The surface this nanobody covers is mostly helical, with a few loop residues, and mixes exposed leucine, methionine and aromatic side chains with charged ones. It belongs to a DUF2019 domain-containing protein from Bacteroides, and the sequence shown may be one domain of that protein.

Target: METMKIENVDEALCLFEEAAIKQEEAVRSGKSKIANRNYDKIKSIVIFLKNNKSLGRLAVYYVHPNLSVRAWAASYLLPLYEKESIRVLKEIVNMKTFGSLDAEMTIKEWKNGNLRNFYTL

Starting nanobody: EVQLVESGGGVVQPGRSLRLSCAASGFTFSSSYMSWVRQAPGKGLEWIGDISTGGTLYYNPSLKSLVTISRDDSTNTLYLQMNSLRAEDTAIYYCAKRGQPLQGPDFLWGKGTLVTVSS

The predicted pose of the binder on its target:
Amino acid sequence: METMKIENVDEALCLFEEAAIKQEEAVRSGKSKIANRNYDKIKSIVIFLKNNKSLGRLAVYYVHPNLSVRAWAASYLLPLYEKESIRVLKEIVNMKTFGSLDAEMTIKEWKNGNLRNFYTL
Amino acid sequence: EVQLVESGGGVVQPGRSLRLSCAASGFTFSSSYMSWVRQAPGKGLEWIGDISTGGTLYYNPSLKSLVTISRDDSTNTLYLQMNSLRAEDTAIYYCAKRGQPLQGPDFLWGKGTLVTVSS
């Protein structure tokens, strides 16, 4: 796992946005190493946000024009803002597009209690 | 070792149908979300569709009427049925294993099978 240096919460939010966009672009392009690296970057950024009691700041991304950013933010906010996060993910499911499967998987696994590793930090 | 091996490609005439297979090994197929994508000569990757563990399907809207994705968990096989093939459907077709969205990076790409639609 790559180690990131993040200096403050505002930088973390920008890096989260960047990593979420790059992660989806890599998946769409079949570039597995890049996709997995950006997955790890997202996780590292979330750890920083949690340690700084700032995870809730991701809620600004609920309405982000990029659906990957929106979906990643809603996914990590499920424990904190369950109702709103599920609403956002369901909107993506109903679009029936590339990210809809990921949104469906996230809702299903959340309701089944299968996301423990995702939130264990 | 985790592997995805596509098969069933080849040269077909326009208007014909073709079914592609993807044989999976080295992971629990029945617990995995799967995808089909394709790449035409000189073009970027085009998403075809996804299938969940429960069989829920998501399709590229431009291809929805032309393709059907299915899975057989008893044989660890993913299928892509393509109908009324056209020259623009010529591409390398890949299956992909989706990682669990929130459990770690394990996205995996198959080796691909070439479909050539030609008179």

All structures and binding outcomes here are computed predictions, not measurements. Numbering runs sequentially along each chain, not by an antibody scheme. Substitutions are always in the binder, and each mutant is compared with its parent, the best design so far.

Problem: Would Tyr58Thr hurt the binder's grip on the target?

Solution: Yes, it is predicted to weaken binding. In CDR2, Tyr58 lies against target Lys96, Ser100 and Leu101 and hydrogen-bonds to target Glu104. The mutant has no reliable pose, probably because threonine is too short to cover that patch.

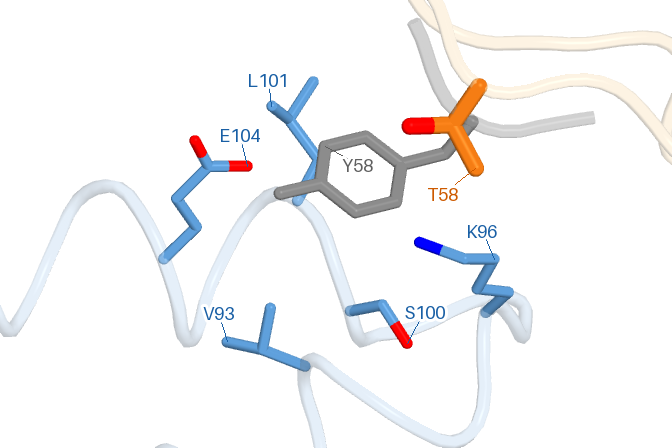
Tyr58Thr, with the old side chain gray, the new one orange, and target residues including Lys96, Leu101 and Glu104 blue. Here and below, any dashes link polar atoms that lie close in one sampled model; only those that persist from model to model count as bonds in the text.

Problem: Does Tyr58Gln strengthen or weaken the complex?

Solution: It weakens the modelled complex, which no longer settles into a trustworthy arrangement. Glutamine is longer than threonine and can form hydrogen bonds, but it may be a poor replacement for a flat ring against target Lys96 and Leu101.

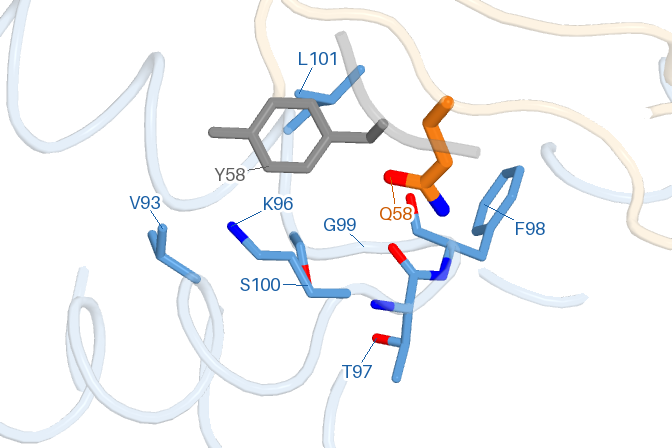
Tyr58Gln beside target Lys96, Ser100 and Leu101.

Problem: Do Gln103Thr and Phe107Tyr give the target a stronger partner than the parent?

Solution: Yes, a stronger one is predicted, and this mutant becomes the parent. In CDR3, residue 103 only grazes target Tyr39 before and after, while the ring at 107 goes from resting on target Val27 to skimming it. These contacts do not explain the gain, and neither substitution can be credited alone.

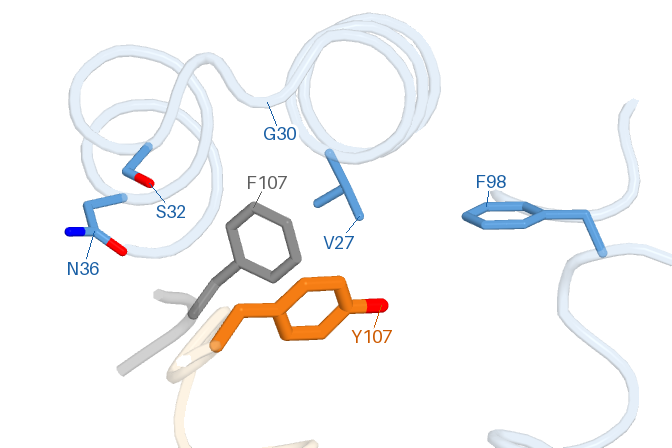
Phe107Tyr near target Val27, Asn36 and Phe98.

Problem: Would Pro101Glu with Leu102Gly loosen the binder's hold?

Solution: Yes, predicted binding is far weaker, with no dependable pose. In the parent's CDR3, Pro101 meets target Met105, Thr106 and Glu109, while Leu102 nestles against target Trp72, Ser75 and Phe118 and makes a backbone hydrogen bond to target Tyr39. Glycine removes a hydrophobic side chain, and glutamate brings negative charge toward an acidic neighbour. Either could be responsible.

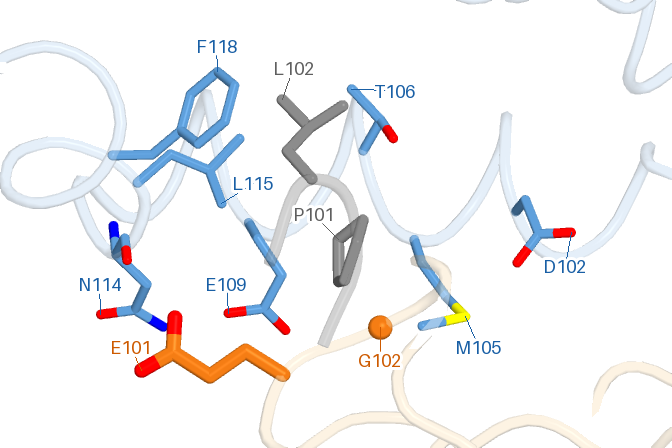
Pro101Glu and Leu102Gly laid onto the parent's pose, with target Met105, Glu109 and Phe118.

Problem: Do Tyr33Thr and Thr56Ser strengthen or weaken the complex?

Solution: They weaken it greatly in the prediction, leaving the binder's placement uncertain. Tyr33 in CDR1 covers target Leu101 and Met105 and hydrogen-bonds to target Glu109, whereas Thr56 in CDR2 merely brushes target Glu104. Tyr33 has more contact to lose, but the pair does not separate the two effects.

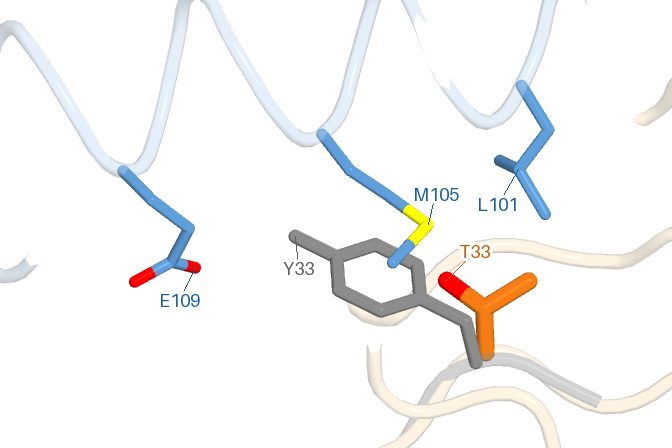
Tyr33Thr laid onto the parent's pose, with target Leu101, Met105 and Glu109.

Problem: Does Tyr33Leu make a stronger partner for the target?

Solution: No, a far weaker one is expected, and no convincing pose emerges. Leucine might seem suited to target Leu101 and Met105, but it is branched where tyrosine is flat, and it has no polar group. Hydrophobicity alone appears insufficient here.

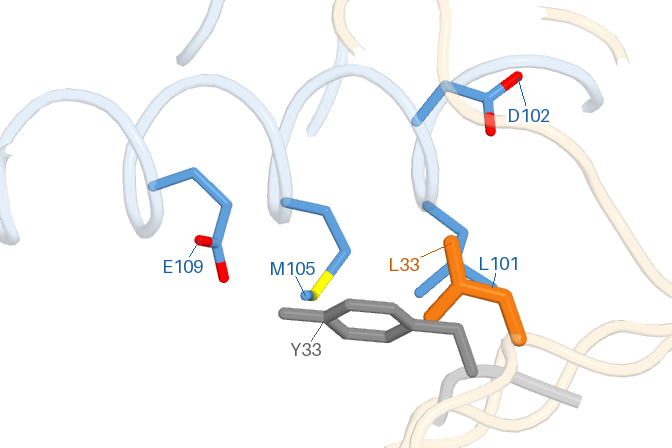
Tyr33Leu beside target Leu101, Met105 and Glu109.

Problem: Would Leu102Pro with Tyr107Gly hurt the binder's grip?

Solution: Yes, modelled binding weakens. Pro102 still meets target Trp72, Ser75 and Phe118 and adds target Thr106, but the backbone hydrogen bond to target Tyr39 disappears. Gly107 gives up a light touch on target Val27 and finds no lasting replacement. Both substitutions also alter backbone flexibility, so either may unsettle CDR3.

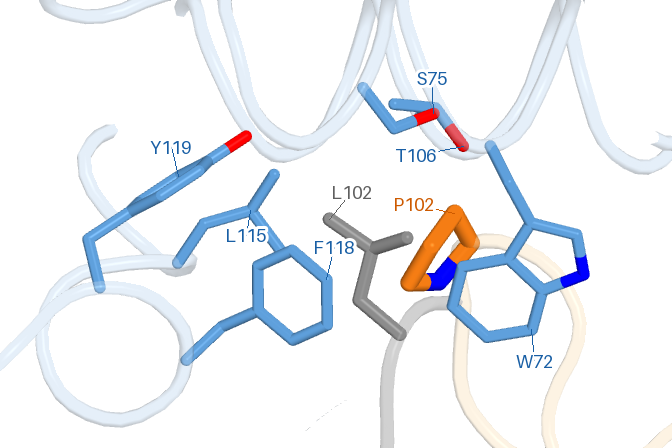
Leu102Pro among target Trp72, Ser75, Thr106 and Phe118.

Problem: Does Tyr33His strengthen or weaken the complex?

Solution: It weakens the predicted complex. Histidine stays against target Leu101 and Met105 but loses the hydrogen bond to target Glu109, while binder Leu102 picks up target Thr106. In this pose, the smaller polar ring seems only a partial stand-in for tyrosine.

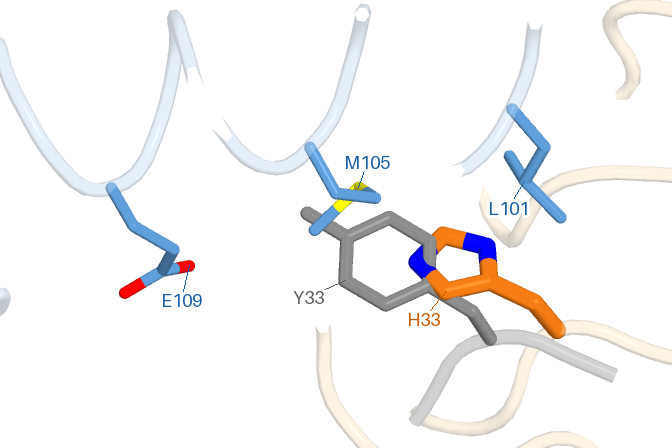
Tyr33His with target Leu101, Met105 and Glu109.

Problem: Do Tyr58Asp and Gly99Val give the target a stronger partner?

Solution: No, the computed partner is far weaker and cannot be placed with confidence. Aspartate removes the ring that spans target Val93, Lys96, Ser100 and Leu101. Valine adds bulk in CDR3, where Gly99 scarcely reaches target Met105. This mutant alone cannot apportion the loss.

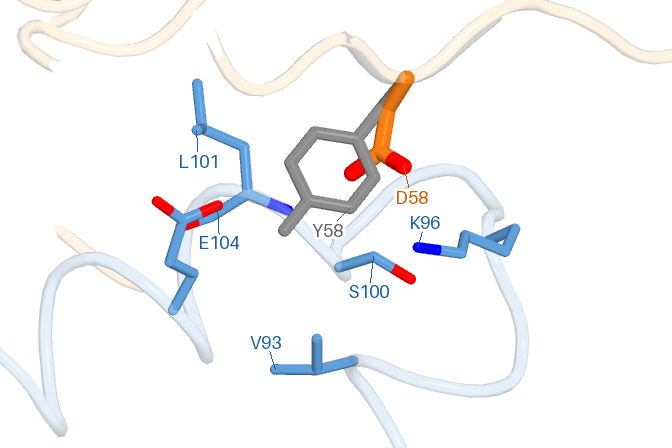
Tyr58Asp laid onto the parent's pose, with target Val93, Lys96 and Glu104.

Problem: Would Tyr107Ile loosen the binder's hold?

Solution: Yes, binding is expected to weaken. In place of tyrosine's light contact with target Val27, Ile107 leans on target Tyr39 and makes a backbone hydrogen bond to target Asn36. Binder Trp47 also gains contact with target Asp102. These additions do not explain the decline, a reminder that more contacts need not mean a better design.

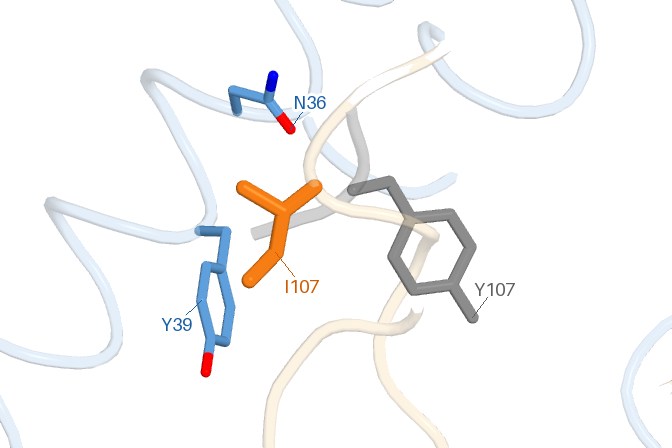
Tyr107Ile near target Asn36 and Tyr39, with the parent laid onto the new pose.

Problem: Does Tyr58Asp by itself strengthen or weaken the complex?

Solution: It sharply weakens predicted binding, again without a reliable pose, so Gly99Val is not needed for a large loss. Aspartate fares worse here than threonine or glutamine did, plausibly because it both removes the ring and puts a negative charge near target Glu104, tyrosine's hydrogen-bond partner.

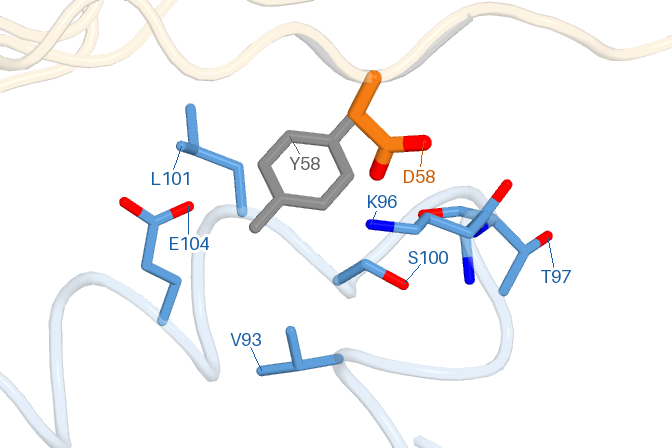
Tyr58Asp overlaid on the parent's pose, beside target Lys96, Leu101 and Glu104.

Problem: Does Tyr33Asn make a stronger partner than the parent?

Solution: No, a roughly equivalent one is predicted, and the parent keeps tyrosine. Asn33 contacts target Leu101 and Met105 without the hydrogen bond to target Glu109. The pose shifts, and binder Pro101 gains target Asp102. That rearrangement may compensate, suggesting that neither the ring nor its hydrogen bond is indispensable.

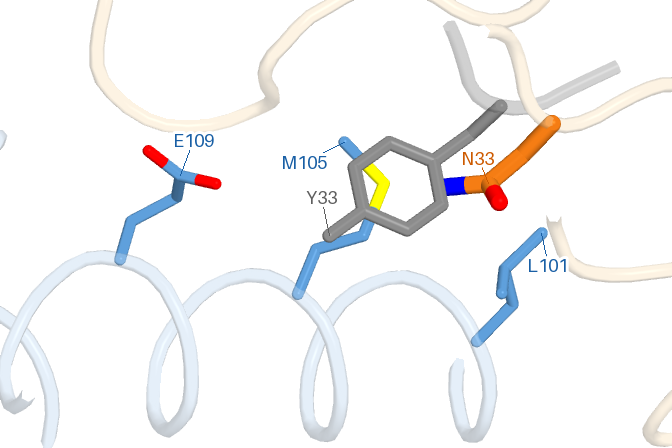
Tyr33Asn beside target Leu101, Met105 and Glu109.

Problem: Would Gln100Ser with Leu102Gln hurt the binder's grip?

Solution: Yes, the modelled grip weakens. Residue 100 in CDR3 trades faint contacts with target Met105 and Glu109 for one with target Phe118. Gln102 rests on target Leu115, abandoning target Trp72, Ser75 and Phe118 and the backbone bond to target Tyr39. A polar amide probably suits this aromatic patch less than leucine, though its effect is not isolated.

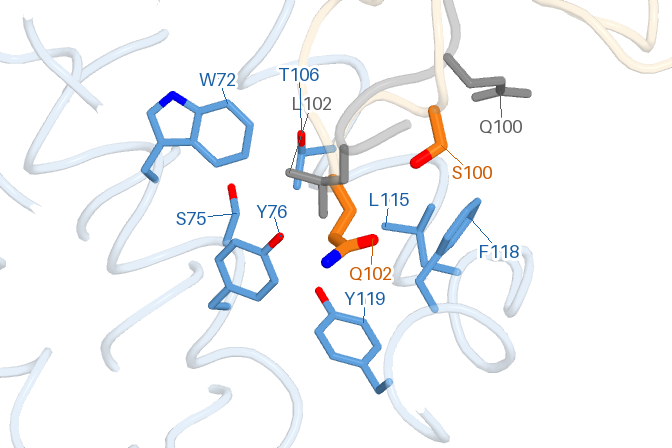
Gln100Ser and Leu102Gln with target Trp72, Leu115 and Phe118.

Problem: Does Pro105Ala strengthen or weaken the complex?

Solution: It strengthens the predicted complex and is carried forward. Pro105 in CDR3 sits against target Ala35 and Asn36, whereas alanine forms a backbone hydrogen bond to that asparagine. Replacing proline frees a backbone NH and relaxes the loop, either of which could permit the bond.

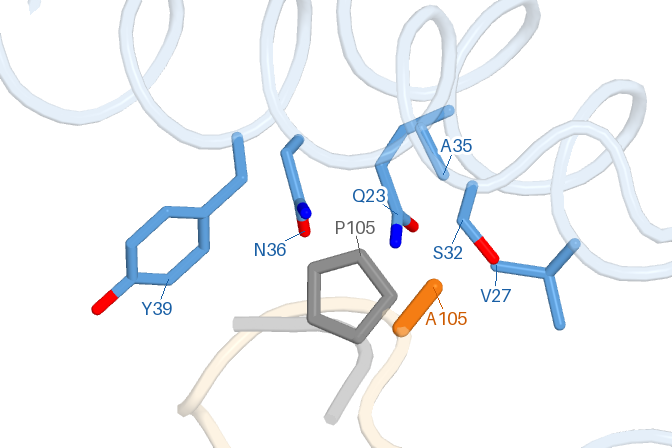
Pro105Ala near target Ala35, Asn36 and Tyr39.

Problem: Does Pro101Lys give the target a stronger partner?

Solution: Yes, a stronger one is computed, and it becomes the parent. Residue 101 moves from target Met105, Thr106 and Glu109 to target Trp72 and Asp102. Lysine plausibly suits that site by offering a long carbon chain to the ring and a positive charge near the acid. Its neighbours may help too, as binder Gln100 settles on target Met105 and binder Leu102 adds target Tyr76 and Tyr119.

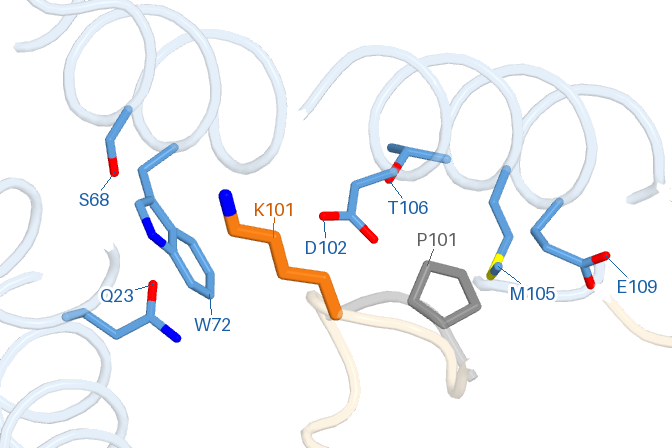
Pro101Lys with target Trp72, Asp102 and Met105.

Problem: Would Gln100Asp loosen the binder's hold?

Solution: Yes, predicted binding falls steeply. Asp100 hardly reaches target Met105, and the pose shifts. Binder Thr103 and Gly104 lose their backbone hydrogen bonds to target Tyr39, binder Leu102 exchanges target Phe118 for Leu115, and binder Trp109 gains target Gly30. A short, charged side chain beside methionine may displace the whole loop.

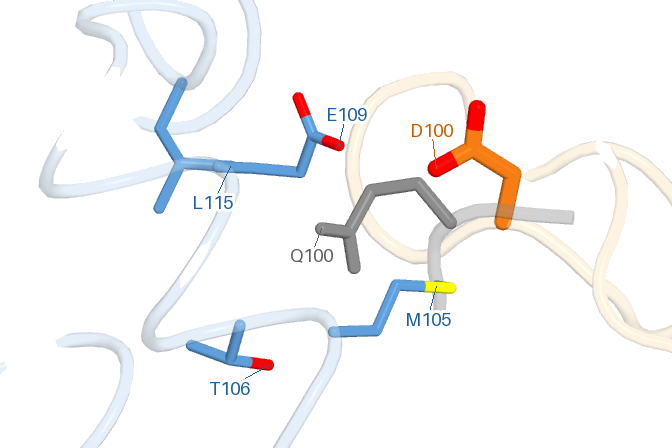
Gln100Asp near target Met105, Glu109 and Leu115.

Problem: Do Thr53Asp and Gly104Tyr strengthen or weaken the complex?

Solution: They greatly weaken the modelled complex. In CDR2, residue 53 loses its hydrogen bond to target Lys108, and aspartate forms no stable contact despite the opposite charge. Tyr104 reaches target Val27 and Ala35 but forfeits glycine's backbone bond to target Tyr39. Binder Gln100 also leaves target Met105, and binder Leu102 leaves target Ser75 and Tyr76. The new ring may distort CDR3, but either substitution could contribute.

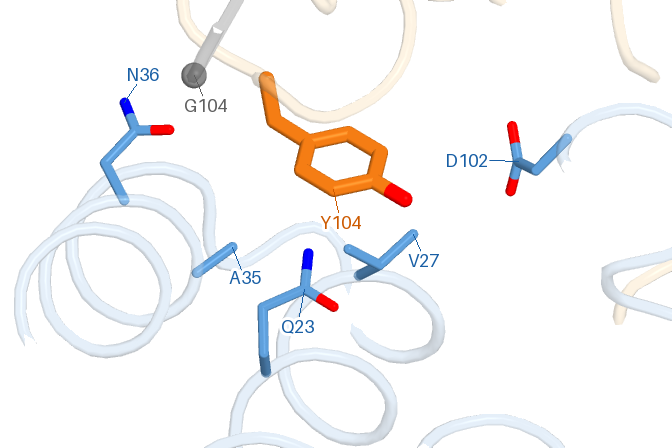
Gly104Tyr near target Val27 and Ala35, with the parent laid onto the new pose.

Problem: Do Gly99Asp and Tyr107Arg make a stronger partner?

Solution: No, a far weaker one is predicted, with no well-defined pose. In this parent, Gly99 lightly touches target Asp102 and Met105, and Tyr107 rests on target Val27. Placing an acid near an acid, or a charge against valine, could each be costly.

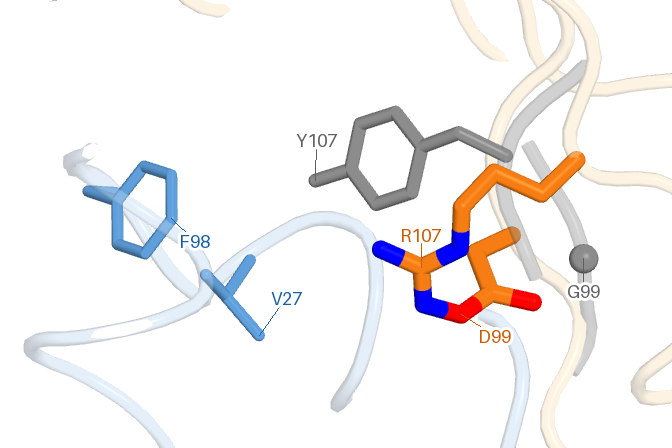
Gly99Asp and Tyr107Arg laid onto the parent's pose, with target Val27 and Phe98.

Problem: Would Tyr33Trp hurt the binder's grip?

Solution: Yes, binding is expected to be much weaker, and the mutant finds no credible placement. Tyr33 fits against target Leu101 and Met105, where tryptophan's larger double ring may be too bulky.

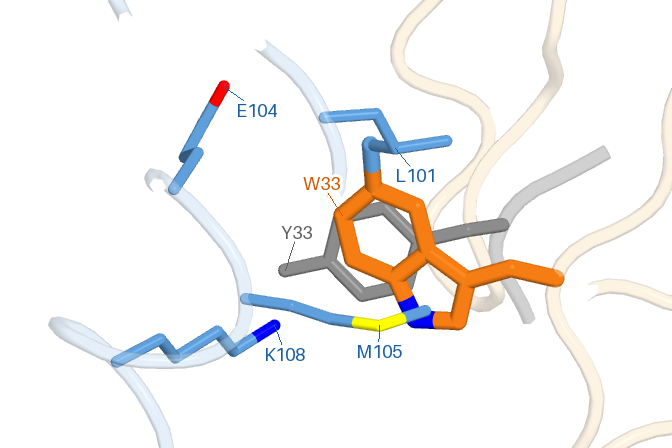
Tyr33Trp beside target Leu101, Glu104, Met105 and Lys108.

The best design carries Pro101Lys, Gln103Thr, Pro105Ala and Phe107Tyr, all in CDR3. It is predicted to bind far better than the starting nanobody, and its interface is modelled with confidence.

Final nanobody: EVQLVESGGGVVQPGRSLRLSCAASGFTFSSSYMSWVRQAPGKGLEWIGDISTGGTLYYNPSLKSLVTISRDDSTNTLYLQMNSLRAEDTAIYYCAKRGQKLTGADYLWGKGTLVTVSS

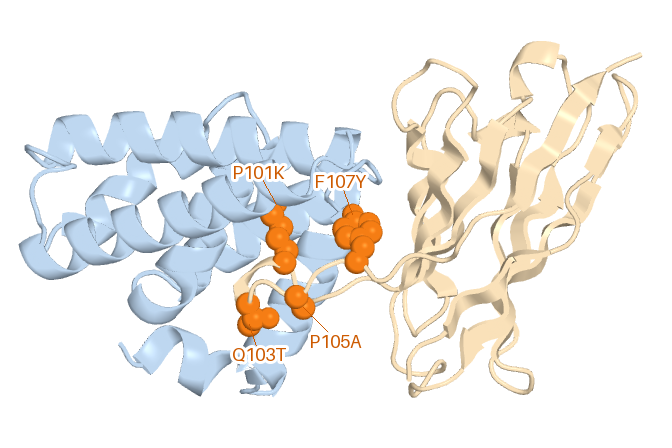
The whole final complex, with the target pale blue, the binder pale orange and the side chains that differ from the start as orange spheres.

The predictions favor a binder that surrounds target Leu101 and Met105. At binder position 58 they prefer tyrosine, with its broad ring and hydrogen bond to target Glu104. At 33 they favor tyrosine or, in a shifted pose, asparagine, and at 100 glutamine over aspartate. Binder Arg98 forms a salt bridge with target Asp102, and binder Leu45, Trp47 and Asp50 add packing, although these positions are untested.

In CDR3, the predictions favor lysine at 101, facing target Trp72 and Asp102, and alanine over proline at 105. Evidence from paired substitutions, which is less certain, supports leucine at 102 for the target's aromatic patch, glycine at 104 for the backbone bond to target Tyr39, and Thr103 together with Tyr107. The same caution applies to keeping Thr53 in CDR2 for its bond to target Lys108.

The predictions most clearly disfavor aspartate at binder positions 58 and 100 and leucine or tryptophan at 33. Threonine or glutamine at 58, histidine at 33 and isoleucine at 107 carry smaller but plain predicted costs.